The target was a blue (type 1) copper domain-containing protein from Pseudomonadota: MTRRSWVALAATLAMGLVGGQAQARPAVVKVSLWDRGAMSMAMLERGPMMGMEAGHMPNGPMGISVSTATVPAGDVTFNVTNDSTVMEHEMVVSPVKDERTPLPYNKAAQKVDEDAAGHLGEVAELAQGQKGSLTLSMKPGRYVLYCNIAGHYALGMWTLLTVK

The starting binder was a nanobody, numbered here sequentially rather than by an antibody scheme: QVQLQESGGGLVQAGGSLRLSCAASAAISSIFLVGWYRQAPGKERAAAAAALIGGGTLAADSVKGRFTISRDNAKNTVYLQMNSLKPEDTAVYYCAALLPVWDREKYWGQGTQVTVSS

The site on the target combined helical residues (Ala38, Met41, Leu44, Ala154, Leu155) with loops bearing Glu45 through Met50, Met87, Tyr105, Lys107, Gln110, Ala150 and Gly151. Much of it was nonpolar, and the nanobody engaged it with all three CDRs and part of its framework. All structures and binding outcomes here were computed by a model, and none was measured in an assay.

## Design 1: positions 32 and 53

Binder Phe32, in CDR1 against target Gln110, Gly151 and Leu155, went to Pro. Ile53, in CDR2 against target Gln110 and Ala150, went to Met. Once both were in, the binder was predicted to grip more loosely than the starting design. The model found no reliable pose, and either substitution could have been responsible.

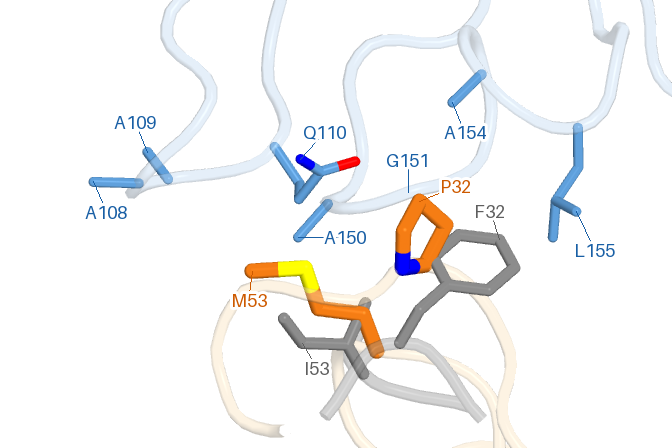
Phe32 to Pro and Ile53 to Met near target Gln110, Ala150 and Leu155, with old side chains gray, new ones orange and target residues blue. In every panel, a dashed line is a polar contact in that particular model; the description keeps to bonds found in a majority of the models.

## Design 2: positions 53 and 59

Ile53 went to His, as did Ala59, a CDR2 residue that grazed target Ala38 and Met41. The modelled complex was looser than with the running best, still the starting design. Its pose was uncertain, though a polar ring may be a poor substitute for isoleucine against target Ala150.

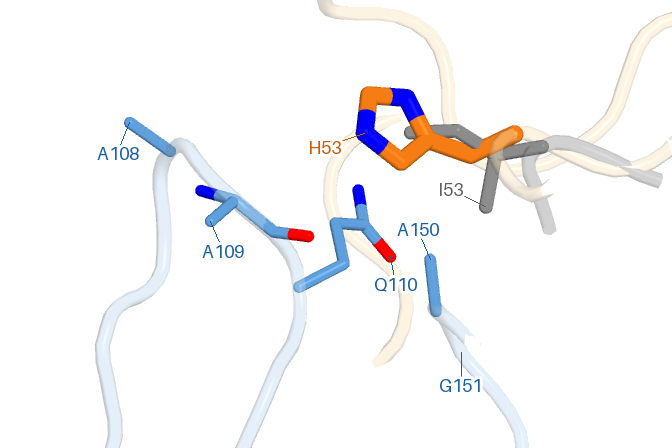
Ile53 to His near target Gln110 and Ala150.

## Design 3: positions 50 and 101

Ala50 in CDR2, just reaching target Met41, went to Val. Val101 in CDR3, brushing target Pro48, Gln110 and Ala154, went to Phe. Predicted affinity came out ahead, making this the running best.

Val50 now packed against target Met41, and Phe101 against Met49 and Ala154. Binder Tyr37 also gained contact with target Glu45, and binder Pro100 with Gln110. Both larger side chains plausibly filled loose nonpolar space, though their contributions could not be separated.

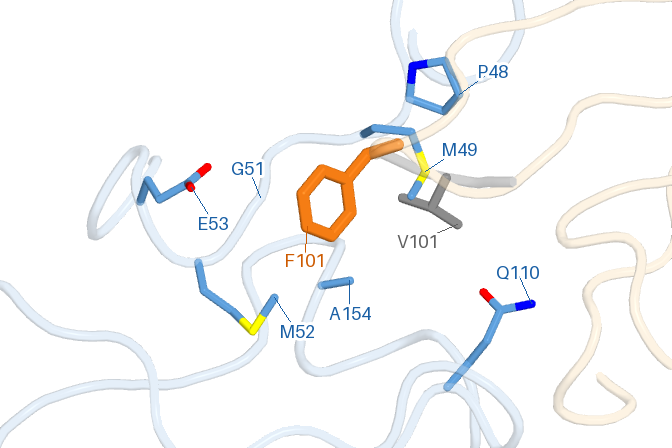
Val101 to Phe near target Pro48, Met49 and Ala154.

## Design 4: position 53

Ile53, still against target Gln110 and Ala150, went to Ser alone. The swap gave a weaker binder in the prediction. Serine only skimmed target Ala150 and the pose shifted, costing binder Ser30 its backbone hydrogen bond to Gln110 and Phe101 its contact with Met49. Isoleucine's bulk probably helped seat the neighboring loops.

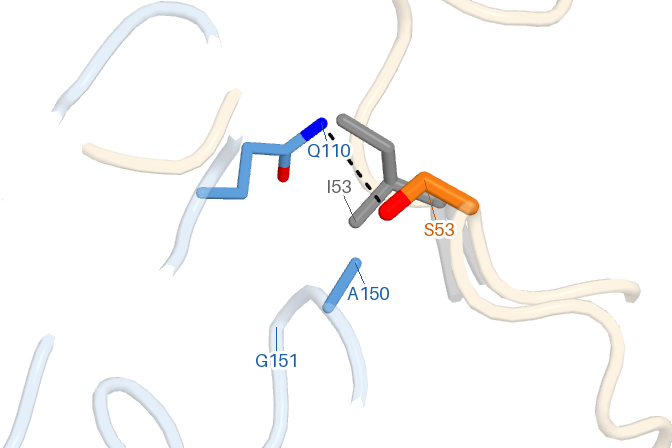
Ile53 to Ser beside target Gln110, Ala150 and Gly151.

## Design 5: positions 100 and 102

In CDR3, Pro100, resting on target Gln110, went to Asn, and Trp102, against target Tyr105, Lys107 and Gln110, went to Phe. With these made, the binder was expected to grip more tightly, and it became the running best.

Asn100 hardly touched Gln110, while Phe102 kept Tyr105 and Lys107 and added target Met49. The pose shifted, bringing binder Phe32 onto Ala154 and Leu52 onto Leu155. Binder Tyr37 moved from target Glu45 to Met41, which binder Ala47 and Val50 left. A smaller ring or a more flexible backbone may have let the loop settle better.

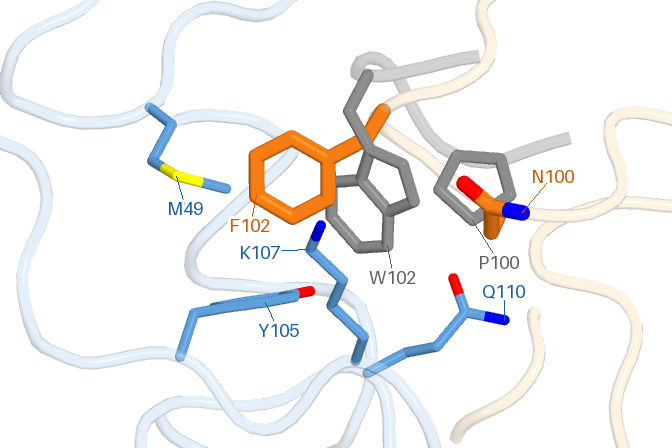
Trp102 to Phe and Pro100 to Asn near target Met49, Tyr105, Lys107 and Gln110.

## Design 6: position 53

Ile53 went to Ala, trimming the side chain that lay on target Gln110 and Ala150. The predicted complex was far looser than with the running best, and had no dependable pose. Taken with serine, this suggested that a small side chain could not supply the packing needed here.

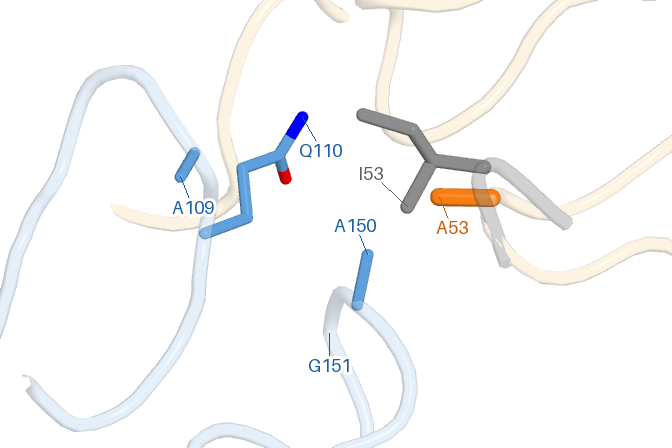
Ile53 to Ala near target Gln110 and Ala150.

## Design 7: positions 32 and 106

Phe32, against target Gln110, Gly151, Ala154 and Leu155, went to Tyr. Lys106 in CDR3, against target Met41 and Glu45, went to Asn. Computed affinity fell far behind, and the pose was unresolved. The added hydroxyl may have lacked room, or losing the positive charge beside Glu45 may have mattered.

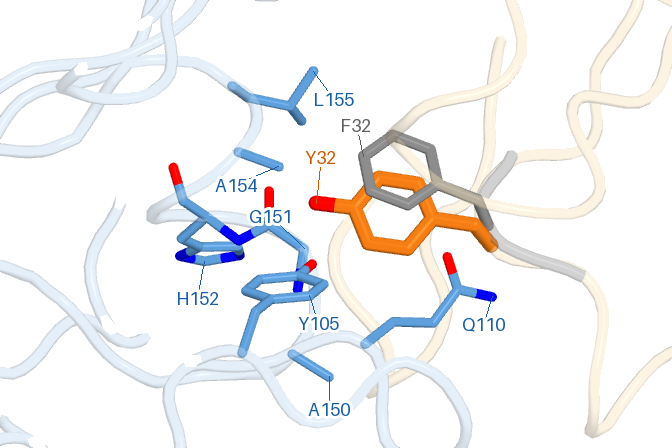
Phe32 to Tyr, overlaid on the earlier pose, near target Gln110, Gly151 and Leu155.

## Design 8: positions 58 and 99

Leu58 in CDR2, against target Met87, went to Pro. Leu99 in CDR3, with a backbone hydrogen bond to target Gln110, went to Tyr. The result was a weaker predicted binder.

In a shifted pose, Pro58 lay on target Gly37 and Tyr99 merely grazed Gln110. Binder Phe101 gained Pro48 and Leu155 but lost its own backbone hydrogen bond to Gln110. Phe102 gained target Ala154, and Leu52 left Leu155. The new packing apparently did not repay the lost bonds and contacts.

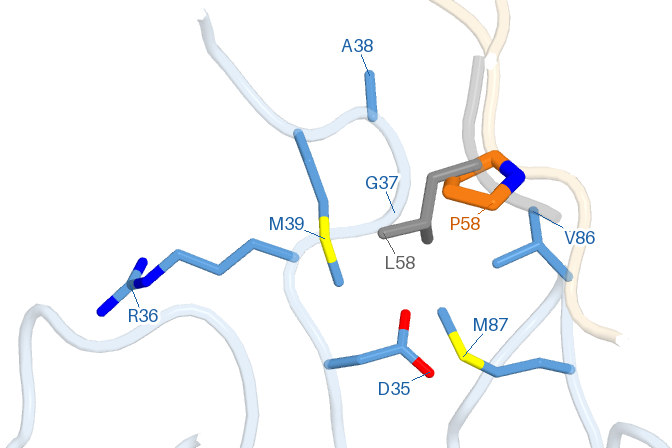
Leu58 to Pro near target Gly37 and Met87.

## Design 9: position 58

Leu58 went to Glu, putting a charge where the binder met target Met87. Once this was made, the modelled grip was looser than that of the running best.

Glu58 lay along target Gly37 to Met39 and hydrogen-bonded to the backbone of Ala38 and Met39. The pose shifted, and despite some fresh contacts, binder Phe32 lost Ala154, Leu33 lost Leu44 and Tyr37 lost Met41. The hydrogen bonds probably could not offset desolvating a carboxylate and giving up nonpolar packing.

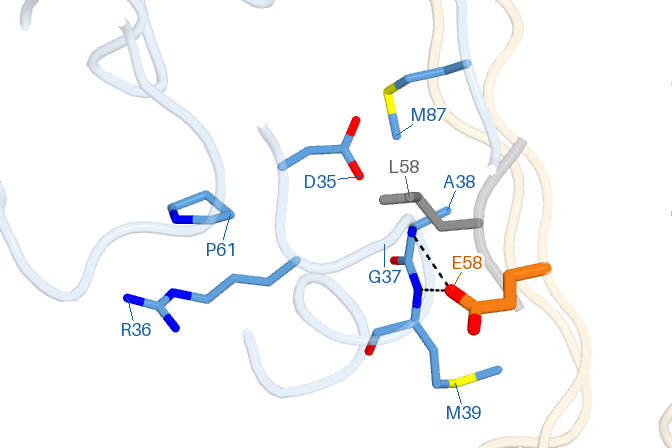
Leu58 to Glu near target Gly37, Ala38, Met39 and Met87.

## Design 10: positions 54 and 99

Gly54 in CDR2, hydrogen-bonded backbone to backbone with target Ala150, went to Tyr. Leu99, bonded through its backbone to target Gln110, went to Glu. The complex was predicted to be much looser, and the model could not place the binder with confidence. Either substitution might have disturbed a close backbone approach.

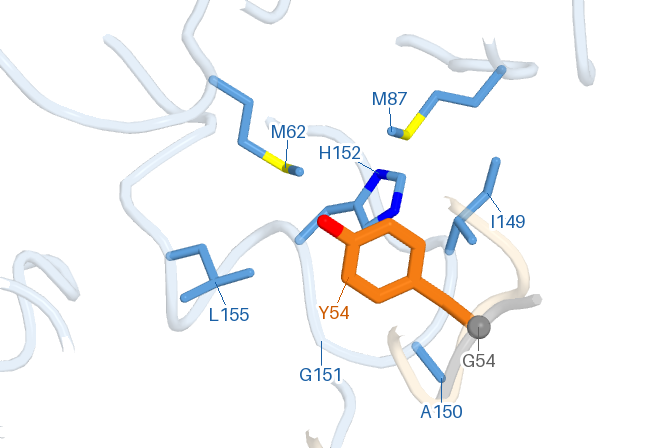
Gly54 to Tyr, overlaid on the earlier pose, near target Ile149, Ala150 and Gly151.

## Design 11: position 54

Gly54, the backbone partner of target Ala150, went to Leu alone. Its predicted affinity came out far behind. The binder adopted a different pose, with Leu54 on target Pro102. The original arrangement probably had no room for a bulky side chain, or needed a backbone conformation that favors glycine.

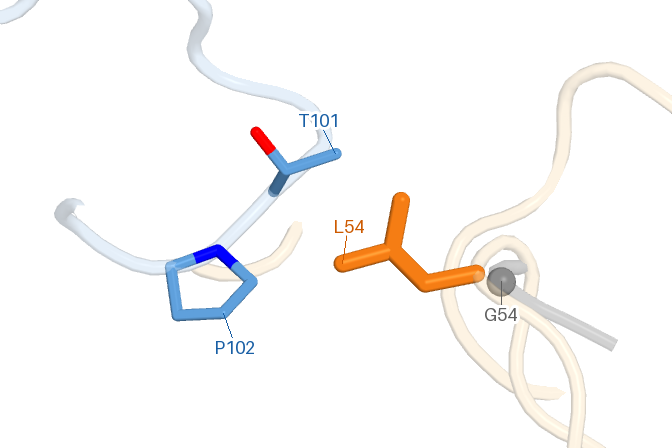
Gly54 to Leu near target Thr101 and Pro102, with the old binder overlaid on the new pose.

## Design 12: positions 32 and 104

Phe32, spanning target Gln110, Gly151, Ala154 and Leu155, went to Leu. Arg104 in CDR3, hydrogen-bonded to the backbone of target Glu45, went to Ile. Swapping these in left a much weaker binder in the model.

Leu32 kept Gln110 and Gly151 but no longer reached the helix, Ile104 found no consistent partner, and Phe101 lost its hydrogen bond to Gln110. Shorter reach at either position could explain the loss.

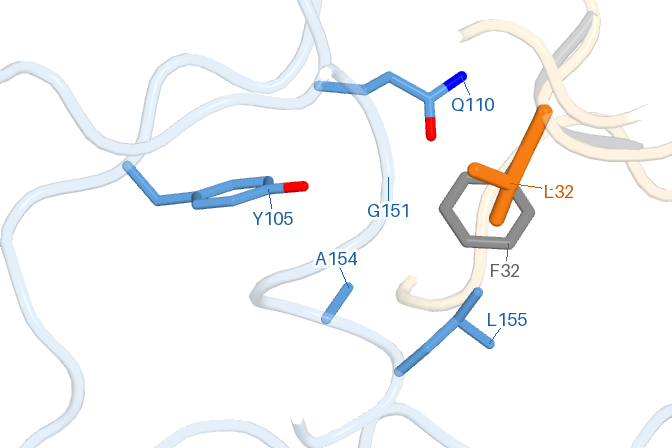
Phe32 to Leu near target Gln110, Gly151, Ala154 and Leu155.

## Design 13: positions 100 and 101

Asn100, at the edge of target Gln110, went to Thr. Phe101, which lay on target Gly47, Met49, Met52 and Ala154 and made a backbone hydrogen bond to Gln110, went to Asn. With both made, the expected grip was far looser.

Thr100 remained peripheral, and Asn101 kept only Ala154. The pose shifted, breaking the hydrogen bonds from binder Leu99 and Arg104. A polar amide in this nonpolar patch seemed the likelier cause.

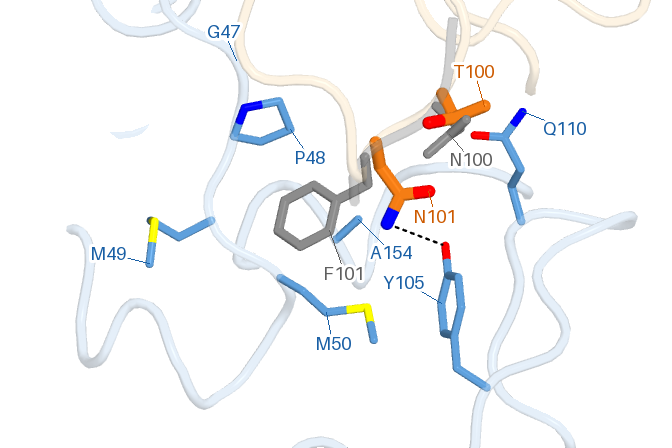
Phe101 to Asn and Asn100 to Thr near target Met49, Gln110 and Ala154.

## Design 14: position 101

Phe101 went to Lys alone, at the same methionine-rich patch of the target. The computed complex was much looser, with no trustworthy pose. Lysine is long, but its charged tip was presumably costly to bury there.

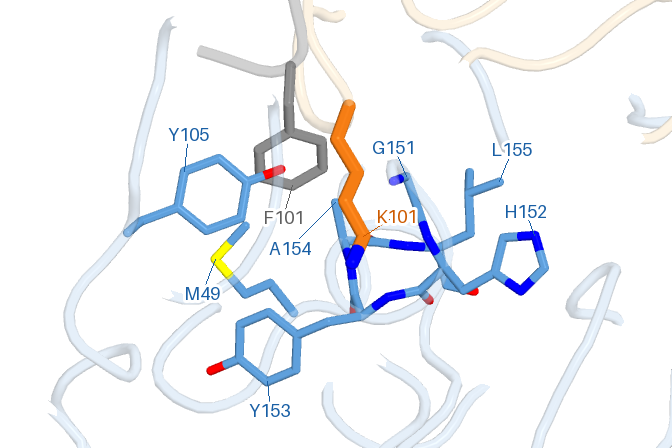
Phe101 to Lys, overlaid on the earlier pose, near target Met49, Ala154 and Leu155.

## Design 15: positions 32 and 52

Phe32 went to Glu, and Leu52 in CDR2 went to Phe. Both had touched target Leu155, with Phe32 also covering Gln110, Gly151 and Ala154. Predicted affinity came out far behind, and no pose was convincing. A buried charge at 32 or crowding at 52 could each account for that.

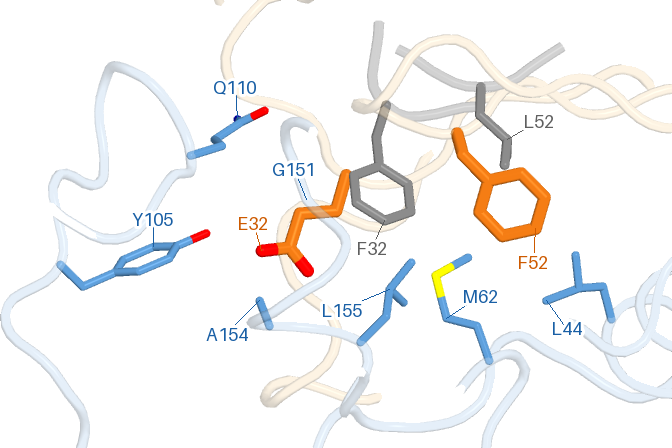
Phe32 to Glu and Leu52 to Phe near target Leu44, Gly151 and Leu155.

## Design 16: positions 58 and 101

Leu58, on target Met87, went to Trp, and Phe101, on the patch around target Met49 and Ala154, went to Ser. The binder ended up much weaker in the prediction.

Trp58 lay on target Ala38, while Ser101 retained only the backbone hydrogen bond to Gln110. As the pose shifted, binder Gly54 lost its bond to Ala150, Phe32 left Ala154 and Phe102 left Tyr105. Serine probably left the patch unfilled, although the bulky tryptophan may have contributed.

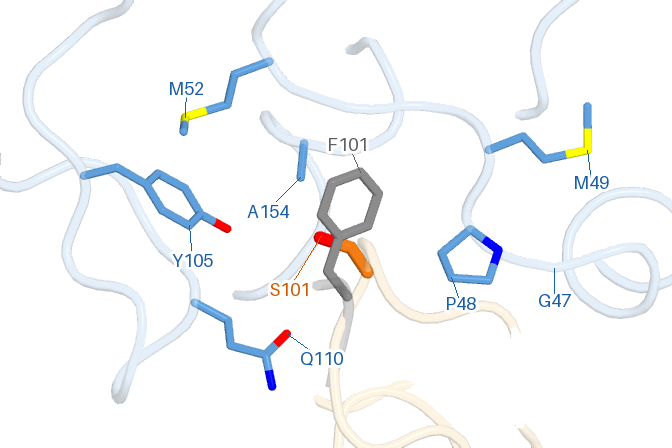
Phe101 to Ser near target Met49, Met52, Gln110 and Ala154.

## Design 17: position 101

Phe101, against target Gly47, Met49, Met52 and Ala154, went to Leu alone. Once this was made, the binder was predicted to grip far more tightly, and it became the running best.

Leu101 sat against target Gly47, Pro48, Ala154 and Leu155, without the backbone bond to Gln110. In the shifted pose, binder Tyr37 traded Met41 for a hydrogen bond to Glu45, and Leu58 gained Met41 and Val86, while Phe32 left Gln110 and Ala154. Leucine kept the position hydrophobic, and its branched shape probably fitted between loop and helix better than a flat ring.

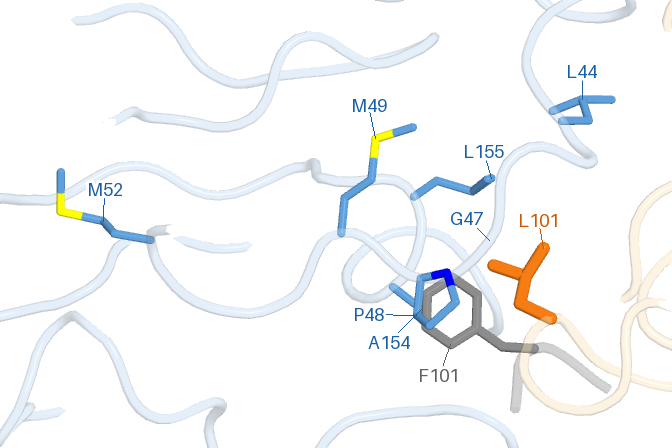
Phe101 to Leu near target Gly47, Pro48, Ala154 and Leu155.

## Design 18: positions 56 and 59

In CDR2, Gly56, grazing target Met87, went to Leu, and Ala59, grazing target Ala38 and Met41, went to Phe. The modelled complex was far looser than with the running best.

Leu56 packed against target Pro61, Met62 and Met87. Phe59 lay on Ala38 and made a backbone hydrogen bond with Met39. However, binder Phe32 lost Gly151, Ile53 lost Gln110 and Tyr37 lost its bond to Glu45. Extra bulk at this edge may have loosened more valuable contacts elsewhere.

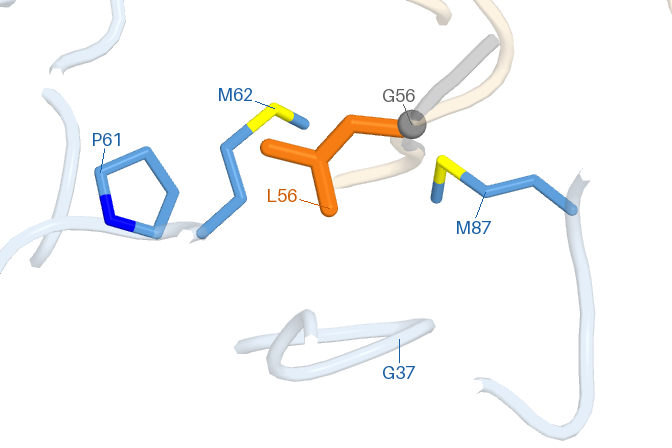
Gly56 to Leu near target Pro61, Met62 and Met87, with the old binder overlaid on the new pose.

## What the target wants

The best overall was design 17, carrying Ala50 to Val, Pro100 to Asn, Val101 to Leu and Trp102 to Phe. It had a confidently modelled interface and was predicted to bind far better than the starting nanobody.

Its sequence was: QVQLQESGGGLVQAGGSLRLSCAASAAISSIFLVGWYRQAPGKERAAAAVALIGGGTLAADSVKGRFTISRDNAKNTVYLQMNSLKPEDTAVYYCAALLNLFDREKYWGQGTQVTVSS

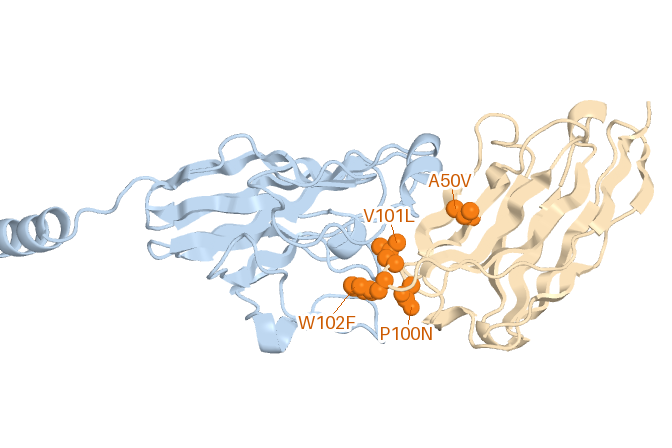
The final complex, with the target pale blue, the binder pale orange and side chains that differ from the start as orange spheres.

The predictions favored well-fitted hydrophobic side chains at the center. The clearest case was binder position 101, between target Pro48 and Leu155, where leucine beat phenylalanine and every design with a polar or charged residue fared badly. Single substitutions also supported keeping Ile53 against target Gln110 and Ala150, Gly54 for its backbone bond to Ala150, and Leu58 against Met41, Val86 and Met87.

Phe32 on target Gly151 and Leu155, Val50 on Met41, and Phe102 on Pro48, Met50, Tyr105 and Lys107 also appeared favorable, though each was only changed alongside another residue. Binder Leu33 and Leu52 covered target Leu44. Polar contacts completed the interface: binder Tyr37 hydrogen-bonded to target Glu45, Lys106 formed a salt bridge with it, Arg104 bonded to the backbone of Arg46, and Ser30 and Leu99 made backbone bonds to Gln110.

The predictions argued against charge at binder positions 58 and 101, small residues at 53, bulk at 54, and enlarging 56 and 59 together. New local contacts were a poor guide when they came at the expense of the established interface.